# An antibody Fv against a Tctex-type dynein light chain

The target is a Tctex-type dynein light chain from Anaeramoeba flamelloides, or possibly one domain of it. The site is a largely helical surface, rich in charged side chains. All structures and outcomes here come from model predictions, and none has been measured experimentally.

Target sequence: MSEERFPFMDKVEEIKEIIKECSNEILQKKKYQHAMVNRWTTVIIDKILAELNQKKYKFKYVVTSMIIQKGNTGMHSSTSCYWDNSLDGNCSYRWENENMYCITSVYGLAY

Starting Fv: VH: EVKLEESGGGLVQPGGSMKLSCAASGFDISQFITDWVRQSPEKGLEWVAEIYNLLGKIAIHYAESVKGRFTVSRDDSKSSVYLQMNSLRAEDTGIYYCSGVAGYYWGQGTLVTVSA VL: QVVLTQSPGIMSASPGEKVTITCSASSSLSFIYWFQQKPGTSPKLWIYSTSKLASGVPARFRGSGSGTSYSLTISRMEAEDAATYYCQQILTEEKTFGGGTKLEIK

Backbone model:
């Protein structure tokens, strides 16, 4: 085992695949339902964190997930982080179907 | 090492009460959904309740069969989840497990017997 | 609530036989979990996301299905595979398990 610490960005593709699979499982073929989206994001986040926990990587994680019904509204979101650029990082995945987007981000902070 | 350990089971009369504990070590129980699941020969595994954090508040959901009789709580300082069972019935007899991290971890279970 | 019906309830298989256990849902699901449990022990997550094997699960296990019909298949039965298998759905607020399939070795 190895290396004690490594850059978060080394794992971005693996983590994006986790986000994609968890999102597909919960949201595939669904339409936006305001009464259900809280449950869906909660389960998506829980599953992502469970998969990351099984990897035993040495990061503290923040996971956000946002479901947006497709329509004629605009949205903008920005993130700034004051952290260790050599080790800390994030990745995002924009999942979508015909009716909605689900934008999920994972931030990893080395410790 | 990650561990979940249930305790507090035993023999209780119908209509009685009992409180079960689930102690977690090796992970932060507040970061995941924790479930209570029970098992009997007649019904097999049966989900009982879940507890998790939602935006700094505790959210809890119950199976219809226990709603109004069972209460779940969590004490983060003790890394523990609790199941308060009231108005116990014979059909509540079984082994009670806590489970966490999307089903990756289960405790060993604690036996609850509801019998006259 | 979503009712999960497992079939068969009990079955036996000889070493080397192919085993298929089914789980039918009362309404359409996106995925299902499978748990293995041996007597005197806690359930273990065995298959998640319908078809993904949990860590340590032998490659002879396979999960498949969609909609209302799901299955767990063992390509060649081994003595250690004797156990009770449960399916579970977590999509609704009230999570539900199937009734279990007890798999015995001949």
């Amino acid at each position: 085992m190895s290396e004690e610490r490594f850059p978060f960005m080394d794992k971005v593709e693996e983590i994006k695949e986790i986000i994609k699979e968890c999102s597909n499982e919960i949201l595939q073929k669904k339409k936006y339902q305001h009464a259900m989206v809280n449950r869906w994001t909660t389960v998506i986040i829980d599953k992502i964190l469970a998969e990351l926990n099984q990897k035993k990587y040495k990061f503290k994680y923040v996971v956000t997930s946002m479901i947006i019904q497709k329509g004629n509204t605009g949205m903008h979101s920005s993130t700034s982080c004051y952290w260790d650029n050599s080790l800390d990082g994030n990745c995002s995945y924009r999942w979508e179907n015909e009716n909605m987007y689900c934008i999920t981000s994972v931030y990893g902070l080395a410790y | 090492e990650v561990k979940l350990e249930e305790s507090g089971g035993g023999l209780v009369q119908p209509g009685g009460s009992m409180k079960l504990s689930c102690a977690a070590s090796g992970f932060d129980i507040s970061q995941f959904i924790t479930d209570w699941v029970r098992q009997s020969p007649e019904k097999g595994l049966e989900w009982v309740a879940e507890i998790y954090n939602l935006l700094g508040k505790i959210a809890i959901h119950y199976a219809e069969s226990v709603k109004g009789r069972f209460t779940v709580s969590r004490d983060d300082s003790k890394s523990s989840v609790y199941l308060q069972m009231n108005s116990l019935r014979a059909e509540d007899t079984g082994i009670y497990y806590c489970s966490g991290v999307a089903g990756y971890y289960w405790g060993q279970g604690t036996l609850v017997t509801v019998s006259a | 609530q979503v009712v999960l019906t497992q079939s068969p309830g009990i079955m036996s298989a000889s070493p080397g036989e192919k085993v298929t256990i089914t789980c039918s849902a009362s309404s359409s699901l996106s995925f299902i979990y499978w748990f293995q449990q041996k007597p005197g022990t806690s359930p273990k997550l065995w298959i998640y996301s319908t078809s993904k094997l949990a860590s340590g699960v032998p490659a002879r296990f396979r999960g498949s299905g969609s909609g209302t019909s799901y299955s767990l298949t063992i390509s060649r039965m081994e003595a250690e595979d004797a156990a009770t298998y449960y399916c579970q759905q977590i999509l609704t607020e009230e999570k539900t398990f199937g009734g279990g399939t007890k798999l015995e070795i001949k």

Numbering runs sequentially along each chain, not by an antibody scheme. Binder residues are labelled heavy-chain or light-chain, and those they contact belong to the target. The site comprises one helical stretch from E21 to I26, the Q28–K30 loop, and a longer helical stretch from M36 to Q54. The heavy chain lies along the longer stretch, while the light chain spans both.

Each round is compared with the baseline, the best design so far, and its changes are dropped unless it does better.

## The helical faces and their partners

Round 1 tries heavy-chain Y104L + light-chain F31Y, and computed binding falls sharply. In the baseline, heavy-chain Y104 lies against A50, E51 and Q54 and hydrogen-bonds to E51, while light-chain F31 covers E25 and I26. Leucine gives up a ring and a hydroxyl, and tyrosine brings a polar group near a hydrophobic contact. Either could matter, but the model cannot place this variant reliably.

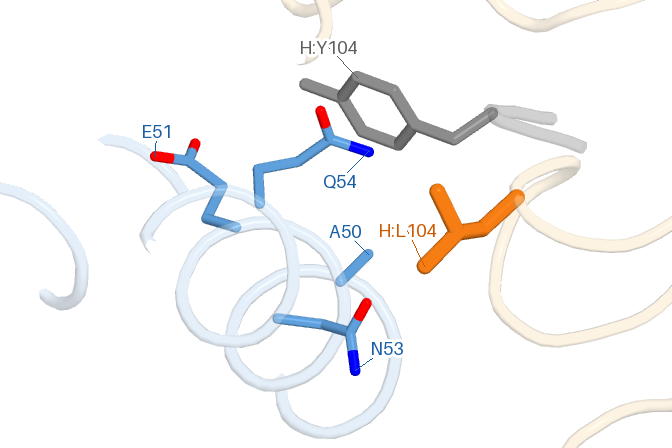
Heavy-chain Y104L near target A50, E51 and Q54, with the old side chain gray, the new one orange and target residues blue. Each close-up shows one of several predicted models, with close polar atoms joined by dashes; the text counts only contacts that most of the models share.

With heavy-chain F32N + Y52H in round 2, the modelled interface deteriorates severely. The original rings rest on L49 and N53 (F32) and on T42 (Y52). Both replacements are smaller and more polar, which may remove useful nonpolar surface, though no dependable pose remains to check.

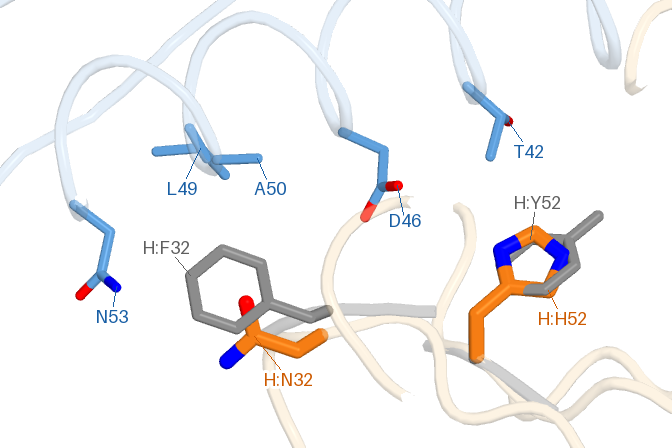
Heavy-chain F32N + Y52H, laid onto the earlier design's pose, near target T42, L49 and N53.

Round 3, heavy-chain F32Y + light-chain T92L, is far less likely to bind, by the model. The first change adds a hydroxyl to the ring beside L49. The second enlarges a CDR-L3 residue whose backbone hydrogen-bonds to R39. With the docking uncertain, neither can be singled out.

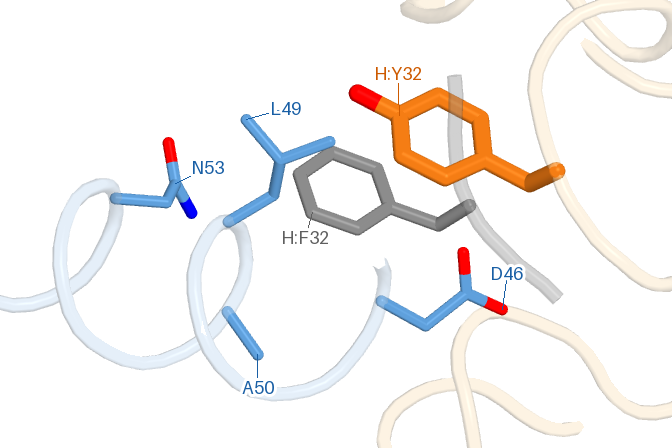
Heavy-chain F32Y beside target D46, L49, A50 and N53.

In round 4, light-chain S49T + K95N is predicted to weaken binding greatly. Light-chain S49 hydrogen-bonds to E25, and threonine's extra methyl may crowd that contact. Removing the positive charge of light-chain K95 near R39 looks helpful on paper, yet the pair yields no trustworthy complex.

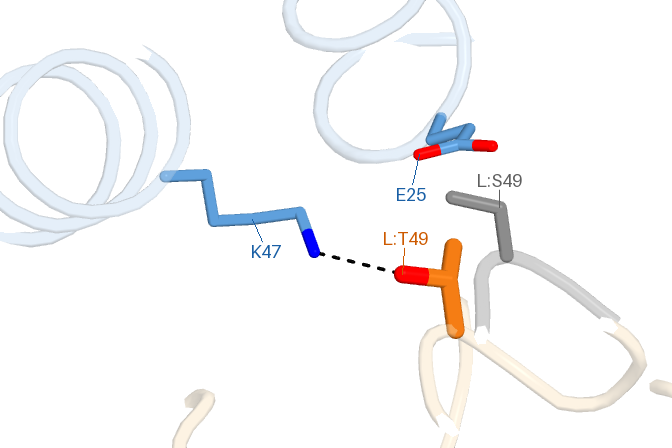
Light-chain S49T with target E25 and K47.

Round 5 brings heavy-chain F32L + V101L, and the modelled interface improves. Heavy-chain L32 makes no lasting contact where phenylalanine met L49 and N53, while heavy-chain L101 keeps valine's partners, A50 and N53. The longer side chain may fit this shallow patch better, though the changes are not separated. Light-chain F31 and S49 now reach K47, while the hydrogen bonds from heavy-chain I33 to D46 and Y104 to E51 disappear. Both leucines enter the baseline.

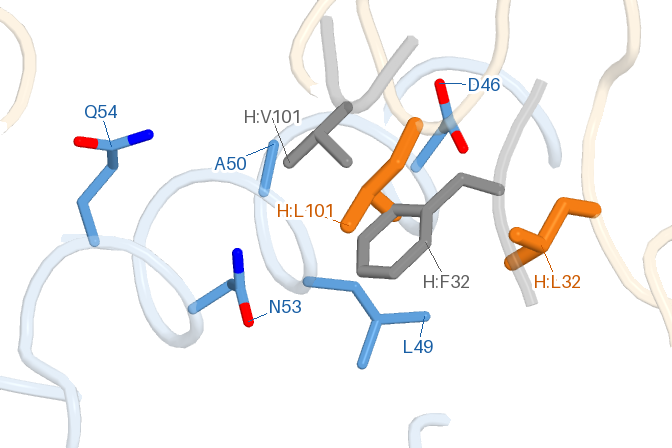
Heavy-chain F32L + V101L near target L49, A50 and N53.

## CDR-H3 and the light-chain loops

Computed binding goes down in round 6, with heavy-chain L101I + light-chain Y33G. Isoleucine keeps A50 but loses N53, perhaps because it branches closer to the backbone. Glycine removes a ring that only grazes K47 but may support the neighbouring loops.

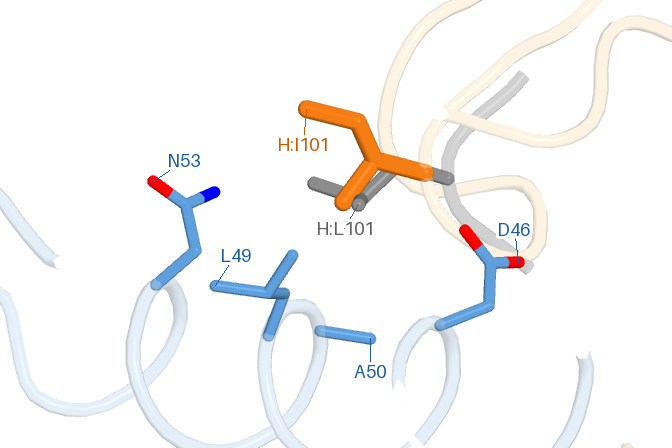
Heavy-chain L101I facing target A50 and N53.

Heavy-chain Y105P + light-chain S49R, in round 7, makes the modelled interface much worse, and no reliable pose emerges. Heavy-chain Y105 only brushes N53 at this stage, but proline could distort the end of CDR-H3. Arginine puts a long, positive side chain where serine hydrogen-bonds to K47, itself positive.

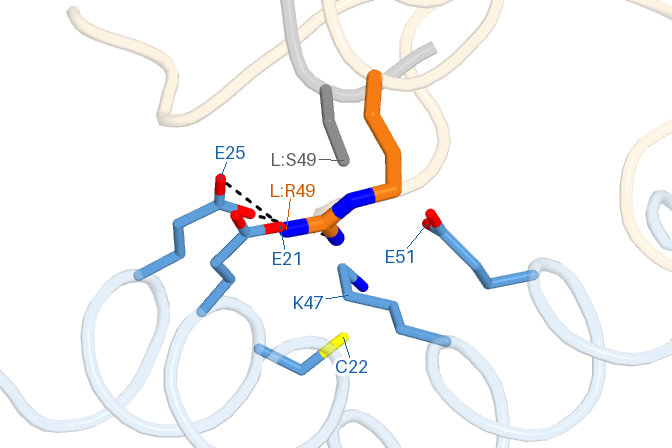
Light-chain S49R among target E21, E25, K47 and E51.

Round 8 pairs light-chain F31L + S49Y, and predicted binding drops steeply. The baseline phenylalanine touches E25, I26 and K47, with the serine also on K47. The new contacts cannot be read with confidence. Still, every replacement of light-chain S49 has been larger, which hints at limited room, although each came with a second change.

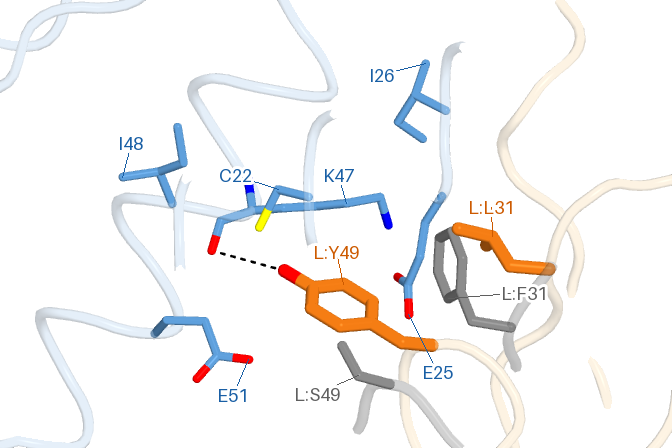
Light-chain F31L + S49Y near target E25, I26 and K47.

For round 9 the changes are light-chain T92S + K95R, and the design is less likely to bind, by the model. Threonine's backbone hydrogen bond to R39 fades to a glancing contact with serine, possibly because the loop shifts. Arginine leaves a positive charge beside R39, just as lysine does.

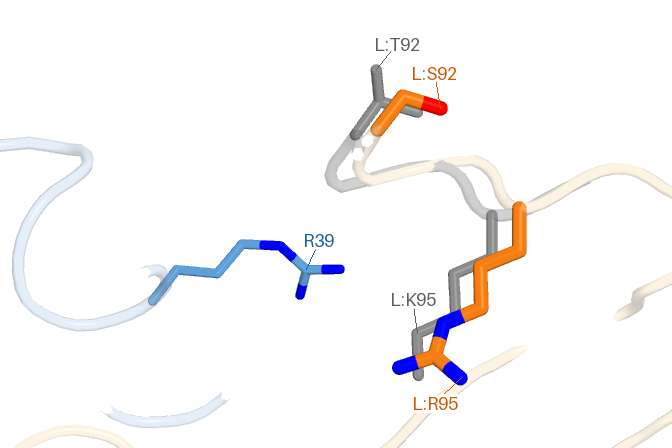
Light-chain T92S + K95R around target R39.

Heavy-chain L101P + G103S follows in round 10, with a large fall in computed binding and no credible docking. Proline replaces the leucine lying on A50 and N53. The glycine has no stable target contact, but both changes restrict the backbone, so CDR-H3 may lose the shape it needs.

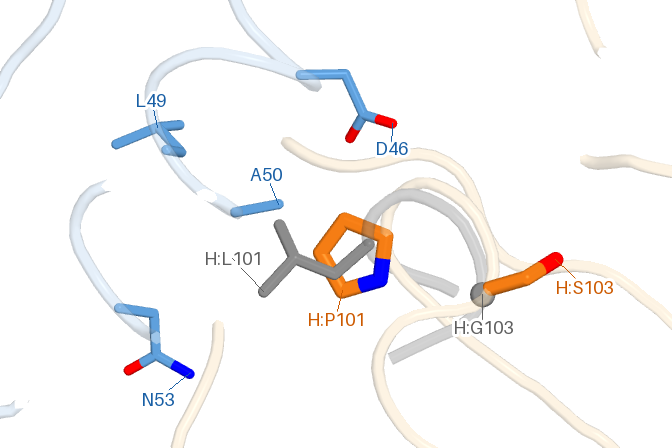
Heavy-chain L101P + G103S near target D46, A50 and N53.

## The E25–K30 edge

In round 11, light-chain S30K + F31Y is predicted to weaken binding substantially. Lysine rests against Q28 but gives up serine's hydrogen bond to the E25 backbone. Tyrosine keeps E25 and loses I26 and K47. Light-chain Y33 gains a hydrogen bond to E25, but light-chain S49, L91 and T92 lose their holds on K47, I26 and R39, suggesting a wider loosening.

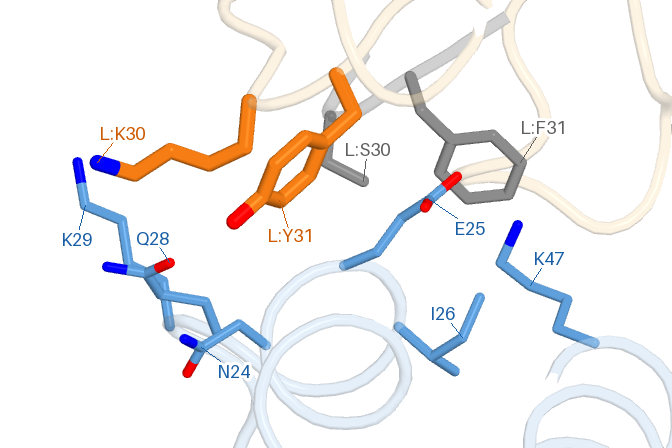
Light-chain S30K + F31Y beside target E25, I26 and Q28.

Round 12 introduces light-chain S30T + L91Y, and computed binding goes up. Threonine keeps the hydrogen bond to the E25 backbone and adds contact with Q28. Leucine touched I26 and bonded to R39 through its backbone. Tyrosine instead reaches the target loop, hydrogen-bonding to the Q28 backbone, lying against K30 and bonding to it through its own backbone. This grip plausibly outweighs the contacts lost at K47 and R39, and both changes are carried forward.

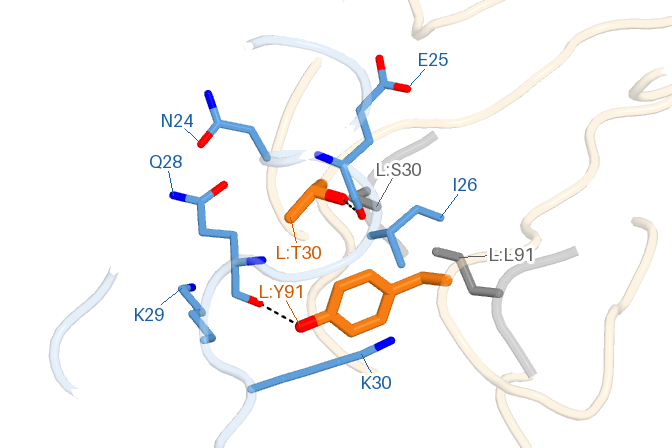
Light-chain S30T + L91Y along target E25, Q28 and K30.

With heavy-chain L101V + light-chain E93D in round 13, the modelled interface deteriorates markedly. Valine trades N53 for D46 while keeping A50. Aspartate looks attractive, forming a salt bridge and a backbone hydrogen bond with R39, which glutamate merely leaned on, and reaching M36. However, light-chain F31 loses I26 and light-chain S49 loses its bond to E25. With gains elsewhere too, the contacts do not explain so large a drop.

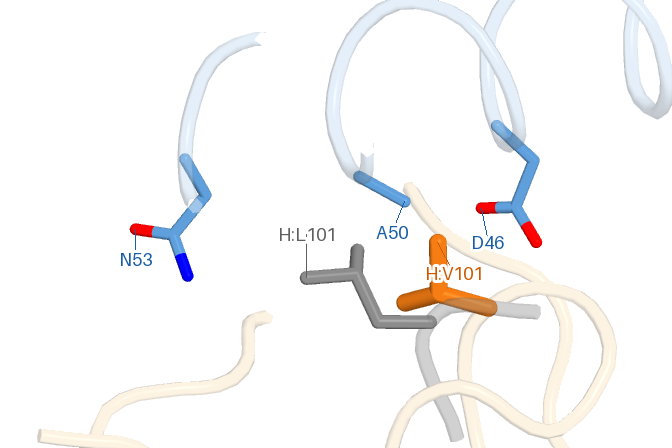
Heavy-chain L101V near target D46, A50 and N53.

Round 14, light-chain F31H + K52Y, is much less likely to bind, by the model. Histidine makes the ring over E25 and I26 more polar, and tyrosine cannot reproduce lysine's salt bridge with E21. That lost charge pair is a reasonable suspect, but the pose is too uncertain to confirm it.

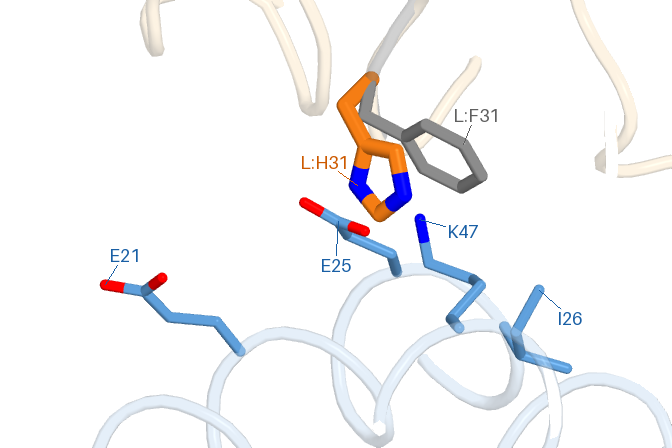
Light-chain F31H, laid onto the earlier design's pose, with target E21, E25 and I26.

## CDR-H2 and the surrounding contacts

Predicted binding falls heavily in round 15, with heavy-chain Y52E + light-chain I90V, and the model settles on no convincing complex. Glutamate might pair with R39, but it removes the ring that covers R39 and T42. Valine shortens a residue that only skims V43 and K47.

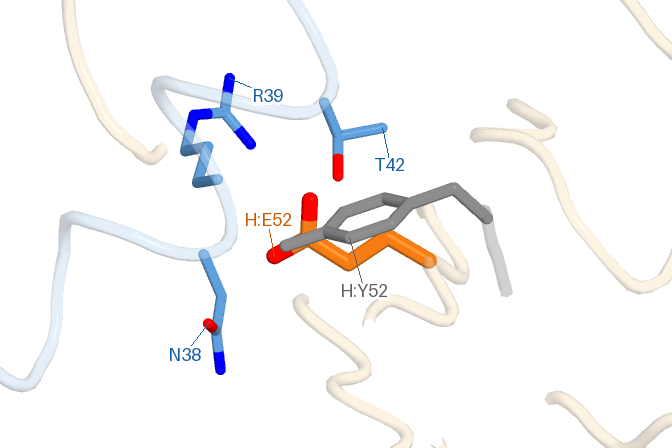
Heavy-chain Y52E by target N38, R39 and T42.

Round 16 tests heavy-chain L54P + light-chain F31V, which is predicted to strengthen binding. Proline keeps leucine's contact with N38 and may stiffen CDR-H2. Valine keeps E25 but lets go of I26, so an aromatic ring is not essential there. Elsewhere, heavy-chain I33 regains its backbone bond to D46, heavy-chain H61 meets R39, and heavy-chain Y105 hydrogen-bonds to Q54. The benefit may come from better seating of the heavy chain, and both changes join the baseline.

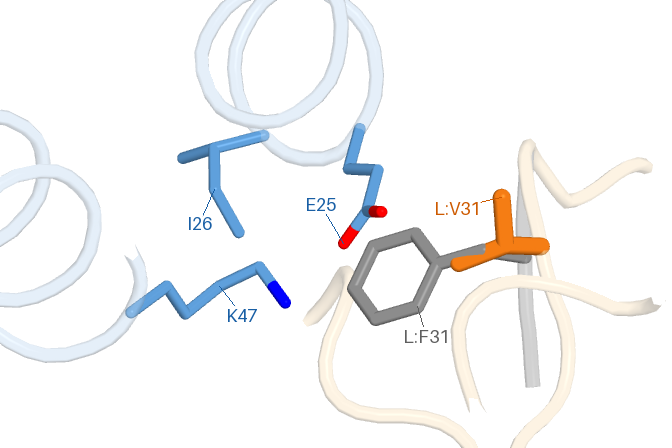
Light-chain F31V with target E25, I26 and K47.

In round 17, heavy-chain Y52F + Y104R lowers computed binding. Phenylalanine still covers R39 and T42. Arginine keeps A50 and swaps tyrosine's packing against Q54 for a hydrogen bond. Heavy-chain L101 regains N53 and light-chain K52 gains a salt bridge to E51, but heavy-chain A102 loses K47 and heavy-chain Y105 loses its Q54 bond. The ring may suit this helix end better than a flexible charge.

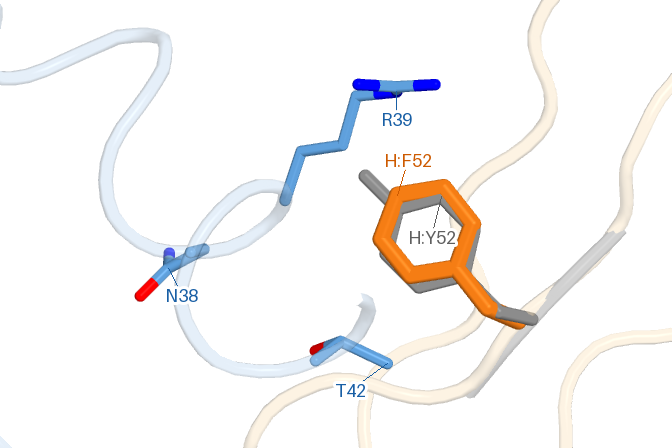
Heavy-chain Y52F over target N38, R39 and T42.

Round 18 combines heavy-chain Y104D + light-chain Y91F, and the modelled interface deteriorates badly. Aspartate stays on A50 and hydrogen-bonds to N53 and Q54, while heavy-chain Y105 again loses its Q54 bond. Phenylalanine retains only the packing against K30, without I26 or the hydrogen bonds to the loop. Light-chain S49 also releases E25. The missing hydroxyl may unseat this edge, though the aspartate could share the blame.

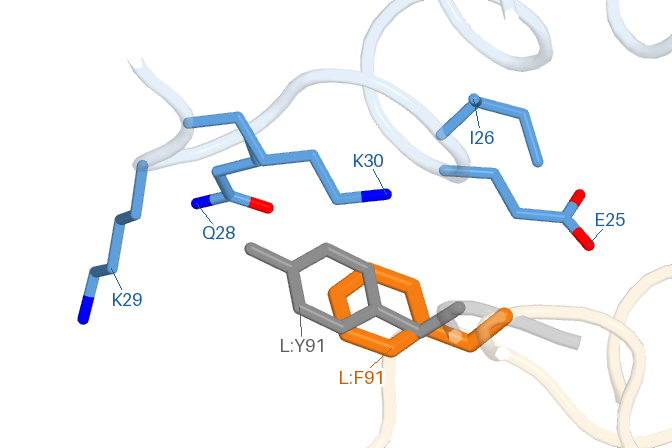
Light-chain Y91F beside target I26, Q28 and K30.

## The assembled interface

The best design is the one from round 16, carrying heavy-chain F32L + L54P + V101L and light-chain S30T + F31V + L91Y. It is far more likely to bind than the start, by the model, and its interface is predicted with confidence.

Final Fv: VH: EVKLEESGGGLVQPGGSMKLSCAASGFDISQLITDWVRQSPEKGLEWVAEIYNPLGKIAIHYAESVKGRFTVSRDDSKSSVYLQMNSLRAEDTGIYYCSGLAGYYWGQGTLVTVSA VL: QVVLTQSPGIMSASPGEKVTITCSASSSLTVIYWFQQKPGTSPKLWIYSTSKLASGVPARFRGSGSGTSYSLTISRMEAEDAATYYCQQIYTEEKTFGGGTKLEIK

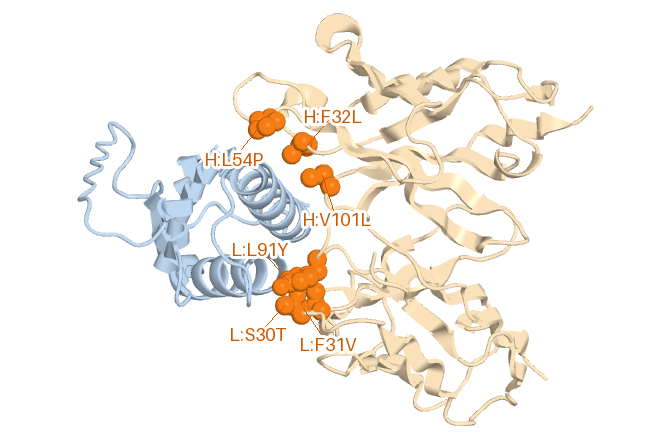
The final complex, with the target pale blue, the binder pale orange and side chains that differ from the start as orange spheres.

## What this target wants

Because the changes came in pairs, preferences at single positions remain inferences. Along the longer helix, the predictions favor leucine at heavy-chain 101 against A50, with tyrosines at heavy-chain 104 and 105 for packing and hydrogen bonding around Q54. Heavy-chain I33 and A102 hold D46 through their backbones. Near R39, the favored arrangement is a salt bridge from heavy-chain E50, tyrosine at heavy-chain 52 and proline at heavy-chain 54 against N38.

On the other side, they favor small hydroxyl side chains at light-chain 30 and 49 for E25, a compact valine at light-chain 31, and lysine at light-chain 52 for E21. Light-chain Y33 links E25 and K47, while tyrosine at light-chain 91 secures the Q28–K30 loop.

The predictions argue against proline at heavy-chain 101 or 105, valine or isoleucine at heavy-chain 101, bulk at light-chain 49, polar rings at light-chain 31, and replacing the interface tyrosines. They also caution against judging a change by one new salt bridge, since the favored designs combine close packing with backbone hydrogen bonds across both chains.